# Reshaping a nanobody against a DUF192 protein

The target was a DUF192 domain-containing protein, or possibly a single domain of it.

Target sequence: MKKIKIKTDNIEFEAFYFKNIFELSKGLMFYRNGNALFEFKKEGNYKIWTLFMRFPIDLIFLKNMKIINIIKNVKPISLNPCTWKIYSNKEKYNYLLELDSRKKISEKLEIAQILKIKNYE

Starting nanobody (VHH): QVQLVESGGGLVQTGGSLRLSCAASGRTSSIKFMGWFRQAPGKEREFVSSIVNIGGRPFYANSVKGRFTISRDNAKNTVYLQMNSLKAEDTAVYYCAAAIFFFRVIFYEEGYLYWGQGTQVTVSS

Structure prediction before any mutation:
Amino acid sequence: MKKIKIKTDNIEFEAFYFKNIFELSKGLMFYRNGNALFEFKKEGNYKIWTLFMRFPIDLIFLKNMKIINIIKNVKPISLNPCTWKIYSNKEKYNYLLELDSRKKISEKLEIAQILKIKNYE
Amino acid sequence: QVQLVESGGGLVQTGGSLRLSCAASGRTSSIKFMGWFRQAPGKEREFVSSIVNIGGRPFYANSVKGRFTISRDNAKNTVYLQMNSLKAEDTAVYYCAAAIFFFRVIFYEEGYLYWGQGTQVTVSS
């Protein structure tokens, strides 16, 4: 399981980098914290739910590492029916960035911003 | 090990209906999602619909929402796809697929480890 650094002009943060089928299937299920970048082989209108998540996340939808939408403070699925929502983006995307909402990293991100991956810093 | 067998494909006129069935056998207790993908000639395989075994919650691609209904008979380990108001664009080979893991990203084809052989659906005007 690989960690990377993601960088903008203003901030830098760590994330898991998920590419293979097992990583993409599970994501951050059962984790107590963390950020993750999902890389899909093709663009799609993938739907996200928070099954077995333990903390709230922000969903950052990316097309070729350009932010096209942000949905903040998505709660883990619980007995409360309001948490059973399915999340997606109308425009197709090929990357998904999940951020721990409690860290407030998404407050420093903007639509149209391009994110950079730094493996060797 | 899971085997999937589709049935119910065929030729139908625009506006018509078909009902596809997918019977699962083998280690069916391990199945978490069952669903349908389709592939038209010269196109990539695309998600159509799936259903979660826990609670029976369905999911639909936008292109079929409102026209297609997925359902499951747990006693028979069979899923059904009721296809109404069929269009020429629905012409494709329809594949049943099963996933044995719960996953967070719905419609991701690579999360489905078991596949049927496919059944042809042809919609003519």

The site centred on a target loop running from Asn45 to Met53. Around it lay a helical stretch including Ile21, Phe22 and Ser25, the strand residues Phe38, Phe40 and Glu98, and further loops bearing Lys41, Trp84 and Ile86. The nanobody approached mainly through CDR3, its third binding loop.

All structures and outcomes here were computed rather than measured, and real binding may differ. Each candidate introduced swaps into the working design, the best nanobody up to that point, and was compared with it.

## 1. p.Phe33Thr and p.Arg104Gly

Binder Phe33, in CDR1, rested on target Trp49. Binder Arg104, in CDR3, made backbone hydrogen bonds with target Ser25 and Trp49, lay against Met29, Thr50 and Met53, and formed a salt bridge with Glu98.

The predicted consequence for complex formation was a loss. The candidate could not be placed reliably on the target. Glycine cannot supply arginine's charge or packing, but removing the aromatic ring may also have mattered.

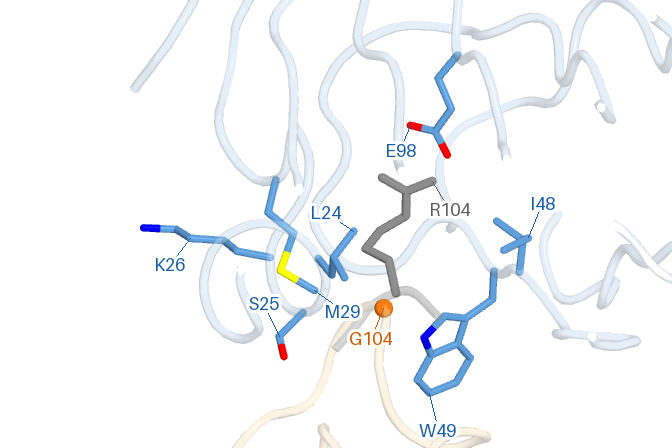
The p.Arg104Gly swap, overlaid on the earlier pose near target Ser25, Trp49 and Glu98, with the old residue gray, the new orange and the target blue. The close-ups each come from a single predicted structure, whose polar contacts are dashed; a bond that most other predictions lack is treated as absent in the text.

## 2. p.Phe107Asn

Binder Phe107, in CDR3, touched only target Lys47.

The swap greatly strengthened the predicted association, and this candidate became the working design. Asn107 hydrogen-bonded to the backbone of target Asn45 and Lys47 while packing against Tyr46 and Lys47. Elsewhere, binder Asn62 gained a hydrogen bond to target Lys47. The small amide probably satisfied exposed backbone groups that a phenyl ring could not.

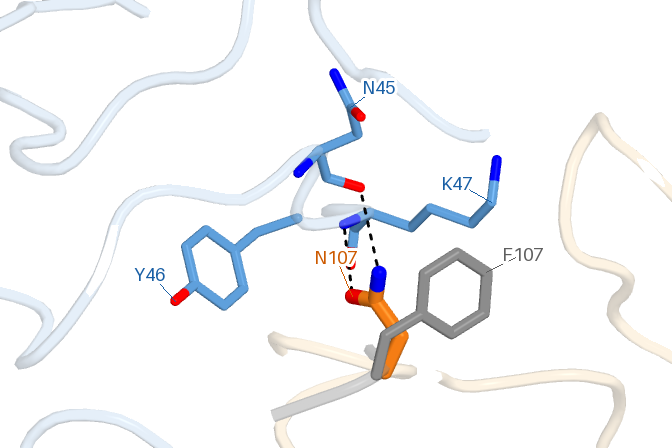
The p.Phe107Asn swap beside target Asn45, Tyr46 and Lys47.

## 3. p.Phe102Pro

Binder Phe102, in CDR3, lay against target Leu51 and Phe52.

Proline made the nanobody a much poorer predicted binder and was not kept. Pro102 reached only target Phe52. Beyond the reduced packing, proline restricts the backbone and lacks an amide hydrogen, which may have strained the loop.

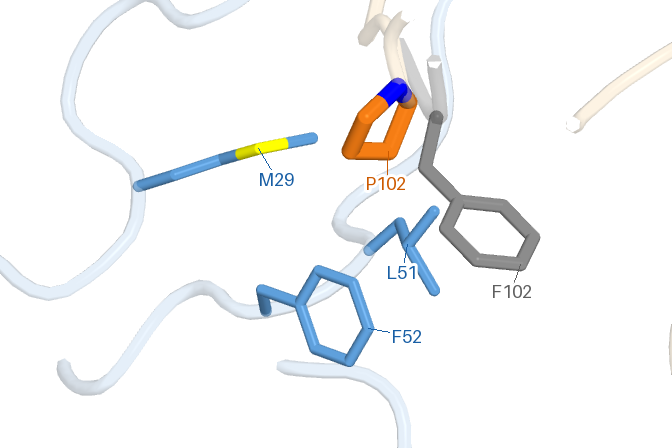
The p.Phe102Pro swap beside target Met29, Leu51 and Phe52.

## 4. p.Phe101Met and p.Ile106Leu

Within CDR3, Phe101 touched target Phe22. Binder Ile106 paired its backbone with target Lys47 and packed against Trp49 and Ile86.

The computed verdict was sharply reduced binding, and the pair was dropped. Both new residues retained those contacts, although binder Asn62 lost its bond to target Lys47. The contacts did little to explain so large a loss.

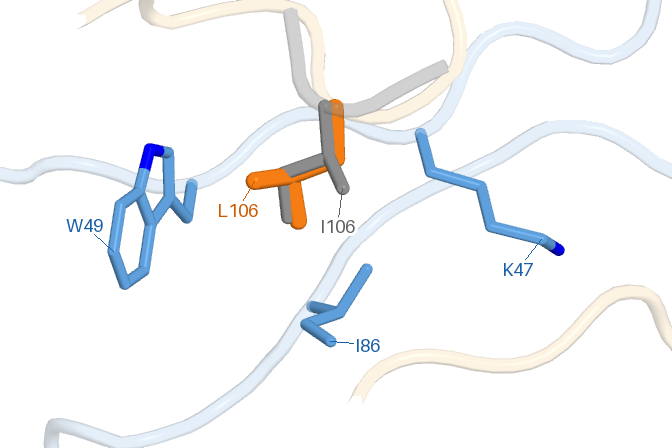
The p.Ile106Leu swap among target Lys47, Trp49 and Ile86.

## 5. p.Arg104Val and p.Glu110Gln

Both CDR3 residues formed salt bridges, Arg104 with target Glu98 and Glu110 with target Lys41.

Together the swaps strongly disfavored modelled binding and were set aside. No dependable arrangement of the complex emerged. Neutralizing both charges was a plausible cause, as was losing arginine's long reach.

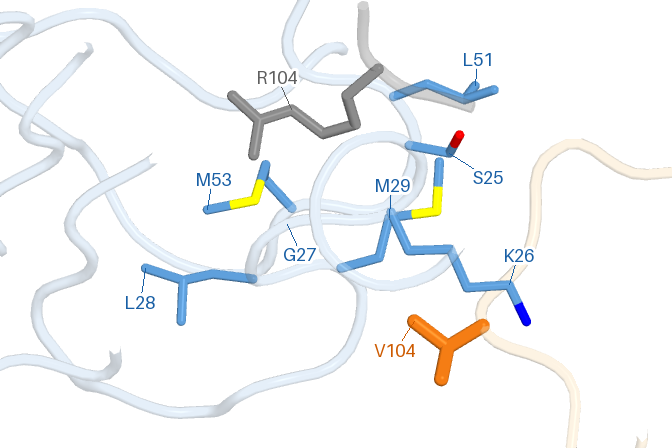
The p.Arg104Val swap, overlaid on the earlier pose near target Ser25, Met29 and Met53.

## 6. p.Val105Leu and p.Glu110Tyr

Binder Val105, in CDR3, sat among target Phe40, Tyr46 and Ile48. Binder Glu110 touched target Ile21 and paired with Lys41.

The expected effect was weaker binding, so the working design stood. Leu105 lost target Tyr46, and Tyr110 merely leaned on target Lys41. A poorer fit in the hydrophobic patch, the missing salt bridge, or both could have been responsible.

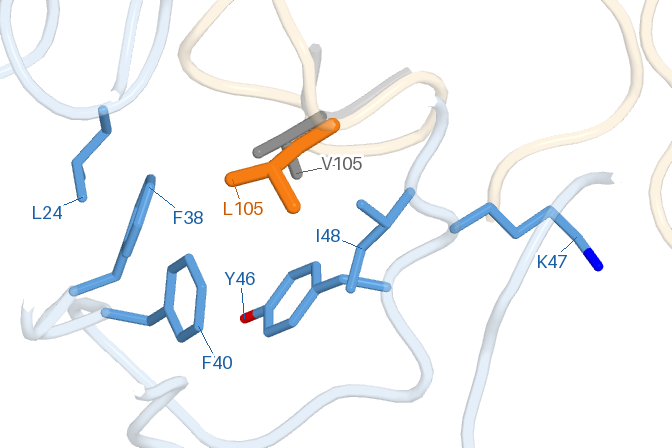
The p.Val105Leu swap among target Phe38, Phe40, Tyr46 and Ile48.

## 7. p.Asn107Met

Binder Asn107 hydrogen-bonded to the backbone of target Asn45 and Lys47.

For complex formation, the prediction was a large loss, and asparagine stayed. Met107 only packed against target Lys47, as phenylalanine had. This suggested that the position needed hydrogen bonding more than hydrophobic bulk.

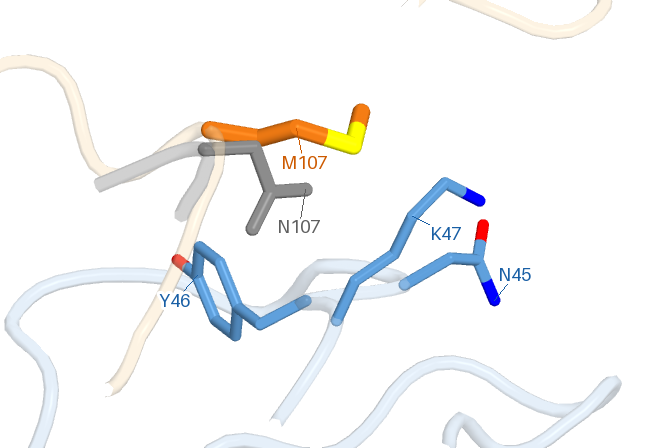
The p.Asn107Met swap beside target Asn45, Tyr46 and Lys47.

## 8. p.Ile106Asp and p.Asn107Asp

Binder Ile106 covered target Trp49 and Ile86, while its neighbor Asn107 held the target loop's backbone.

The pair greatly weakened the computed association and was discarded. The binding geometry was too uncertain to interpret. Burying adjacent negative charges was probably costly, even near target Lys47, and charged aspartate cannot donate hydrogen bonds through its side chain as asparagine can.

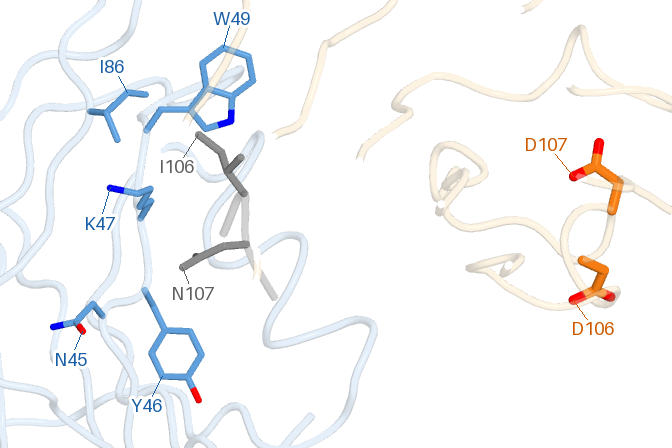
The p.Ile106Asp and p.Asn107Asp swaps, overlaid on the earlier pose near target Asn45, Lys47 and Trp49.

## 9. p.Val52Ala and p.Phe103Leu

Binder Val52, in CDR2, had no consistent target contact at this stage. Phe103, in CDR3, touched target Ser25 and used its backbone to hydrogen-bond with target Trp49.

These swaps made a better predicted binder, and both entered the working design. Leu103 preserved the old contacts, and Ala52 grazed target Trp49. Binder Ile54 now reached target Phe52 and binder Phe102 reached target Met29, although binder Glu110 lost its salt bridge. Smaller side chains may have let the loops settle closer, but neither swap was tested alone.

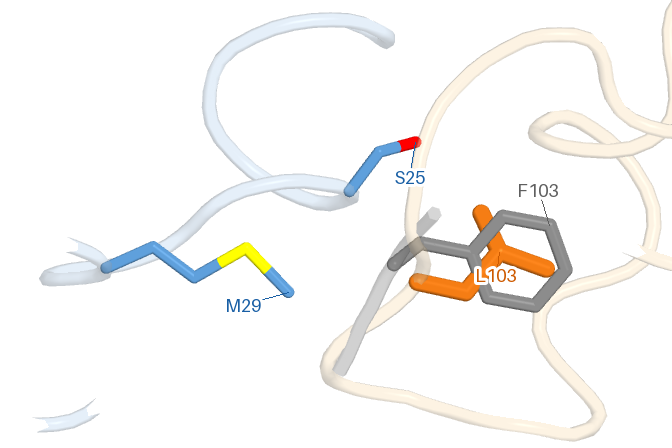
The p.Phe103Leu swap beside target Ser25 and Met29.

## 10. p.Ile106Val

Binder Ile106 lay against target Lys47, Trp49 and Ile86.

The modelled verdict was essentially unchanged binding, so isoleucine remained. Val106 kept the backbone bond to target Lys47 and the packing on Lys47 and Trp49, but no longer reached Ile86. Binder Ala52 and Arg57 gained contact with target Trp49. Valine, branched at the beta carbon like isoleucine, probably preserved the local shape.

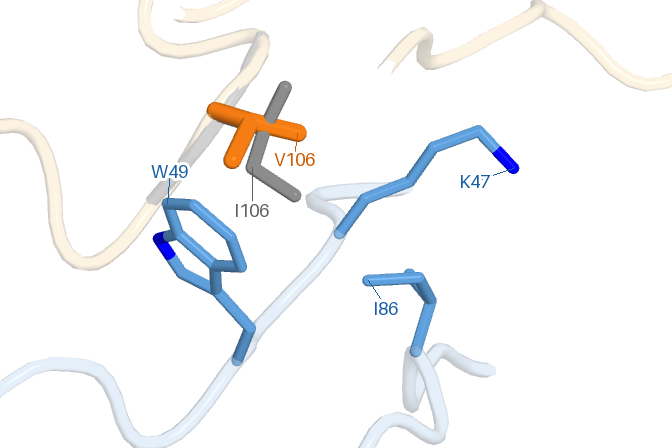
The p.Ile106Val swap among target Lys47, Trp49 and Ile86.

## 11. p.Phe102Asn and p.Gly111Leu

Binder Phe102 touched target Met29, Leu51 and Phe52. Gly111, further along CDR3, only brushed target Ile21 and Ser25.

The pair favored predicted binding and was carried into the working design. Asn102 retained only target Leu51, whereas Leu111 packed against target Ile21 and Leu24. Binder Tyr108 also gained a hydrogen bond to the backbone of target Lys41. New hydrophobic contact with the helix may have outweighed the lost aromatic packing, though the two contributions could not be separated.

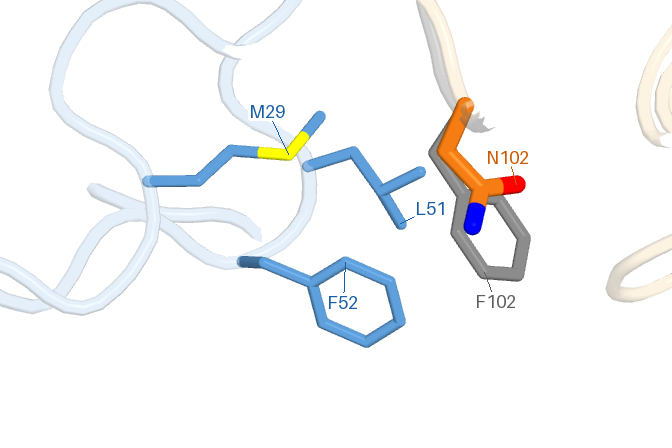
The p.Phe102Asn swap beside target Met29, Leu51 and Phe52.

## 12. p.Asn107Tyr and p.Tyr108Arg

Binder Asn107 bonded to the target loop's backbone. Its neighbor Tyr108 rested on target Leu24, Phe40 and Tyr46 and bonded to Lys41.

Binding was expected to become much weaker, and neither swap was retained. Tyr107 touched only target Tyr46, while Arg108 scarcely reached target Lys41 and Tyr46. The likely cost was losing hydrogen bonds and aromatic packing at once.

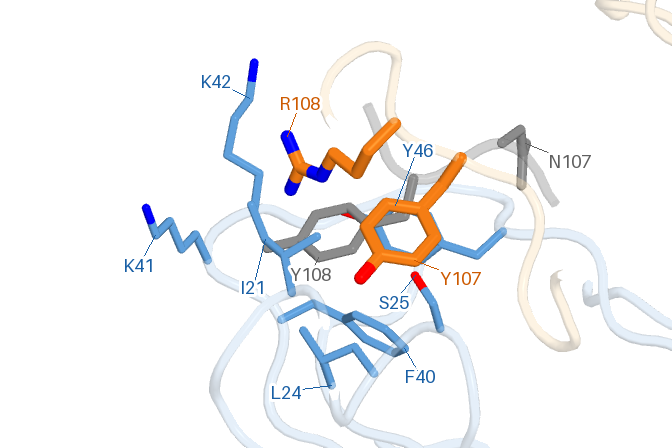
The p.Asn107Tyr and p.Tyr108Arg swaps near target Leu24, Phe40, Lys41 and Tyr46.

## 13. p.Ile106Thr and p.Tyr108Phe

Binder Ile106 packed against target Lys47 and Trp49. Binder Tyr108 combined hydrophobic packing with its bond to target Lys41.

The computed consequence was a large loss in complex formation, leaving the working design unchanged. No trustworthy placement was found. Threonine added a hydroxyl at a hydrophobic contact and phenylalanine removed a possible hydrogen-bond donor, so either could have contributed.

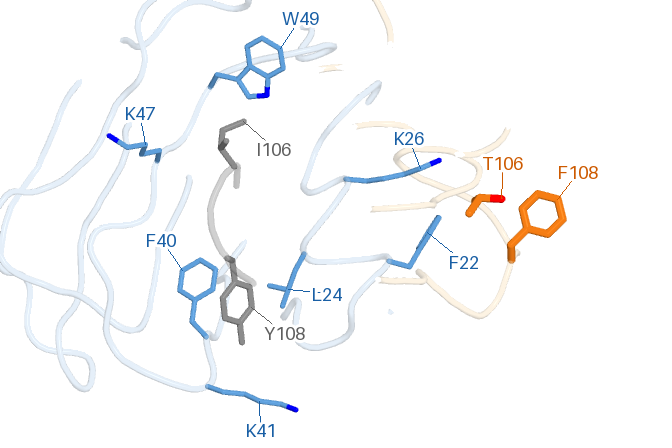
The p.Ile106Thr and p.Tyr108Phe swaps, overlaid on the earlier pose near target Phe40, Lys41, Lys47 and Trp49.

## 14. p.Asn107Tyr

Binder Asn107 still bonded to target Asn45 and Lys47 and packed against Tyr46 and Lys47.

This swap greatly weakened the predicted association and was dropped. Tyr107 kept the packing but lost the hydrogen bonds. As with phenylalanine and methionine, surface contact apparently could not replace a well-placed amide.

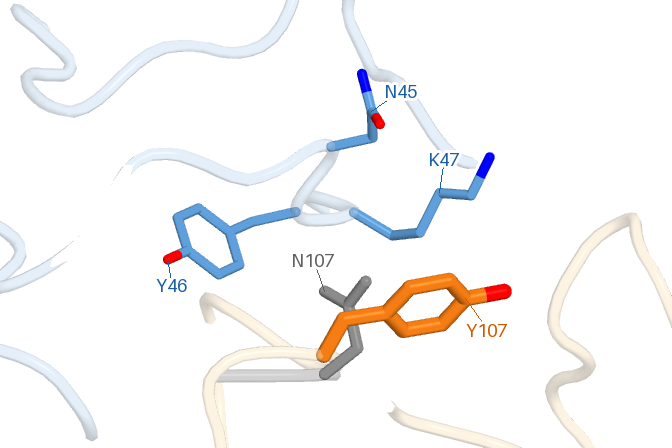
The p.Asn107Tyr swap beside target Asn45, Tyr46 and Lys47.

## 15. p.Ile106Val and p.Tyr108Asn

Binder Ile106 contacted target Lys47 and Trp49, and binder Tyr108 contacted target Leu24, Phe40, Lys41 and Tyr46.

The result was a roughly equivalent predicted binder, which was not adopted. Val106 preserved the old contacts, while Asn108 kept only target Tyr46. Binder Glu110 exchanged a salt bridge with target Lys41 for a hydrogen bond to its backbone. The ring at binder position 108 therefore seemed dispensable in this setting.

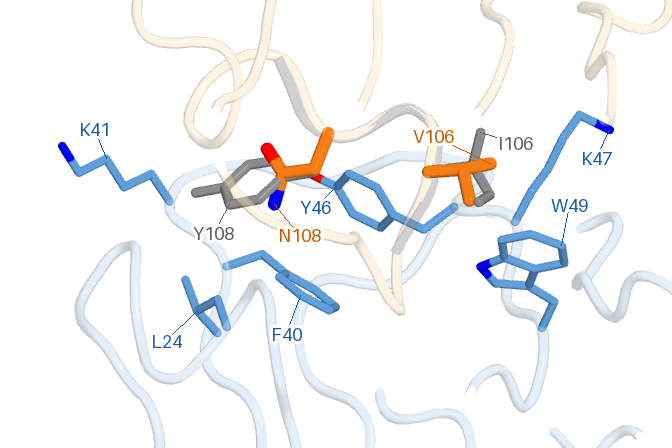
The p.Ile106Val and p.Tyr108Asn swaps near target Phe40, Tyr46, Lys47 and Trp49.

## The final design and what the target favored

Candidate 11 was best overall, with far better predicted binding than the start and a confidently modelled interface. It carried p.Val52Ala, p.Phe102Asn, p.Phe103Leu, p.Phe107Asn and p.Gly111Leu.

Final sequence: QVQLVESGGGLVQTGGSLRLSCAASGRTSSIKFMGWFRQAPGKEREFVSSIANIGGRPFYANSVKGRFTISRDNAKNTVYLQMNSLKAEDTAVYYCAAAIFNLRVINYEELYLYWGQGTQVTVSS

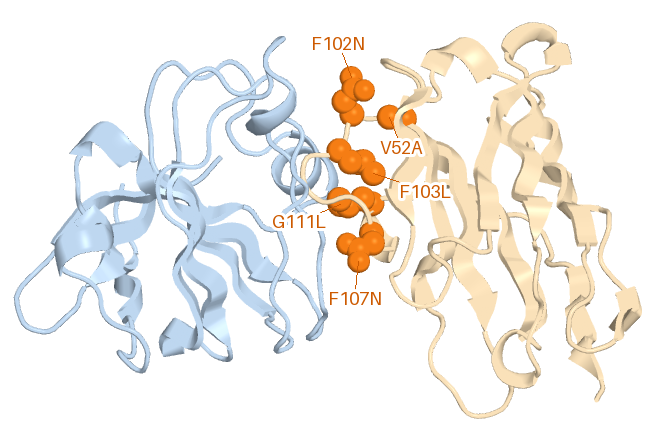
The final complex, with the target pale blue, the binder pale orange and side chains differing from the start as orange spheres.

The predictions favored a CDR3 that hydrogen-bonded along the backbone of the target loop from Asn45 to Trp49. The clearest preference was asparagine at binder position 107. Every working design also kept Arg104 reaching target Glu98, Val105 in the hydrophobic patch around target Phe40, and Ile106 beside target Trp49, where valine served about equally well. Binder Phe33, Ala52, Arg57 and Phe59 completed the final packing around that tryptophan.

Smaller hydrophobic residues at binder positions 52 and 103 were favored as a pair, as was Leu111 against the target helix together with Asn102. The predictions argued directly against proline at 102 and against phenylalanine, methionine or tyrosine at 107. With less certainty, because the swaps came in pairs, they also discouraged removing Arg104, enlarging Val105, neutralizing Glu110, and placing leucine or a polar side chain at 106.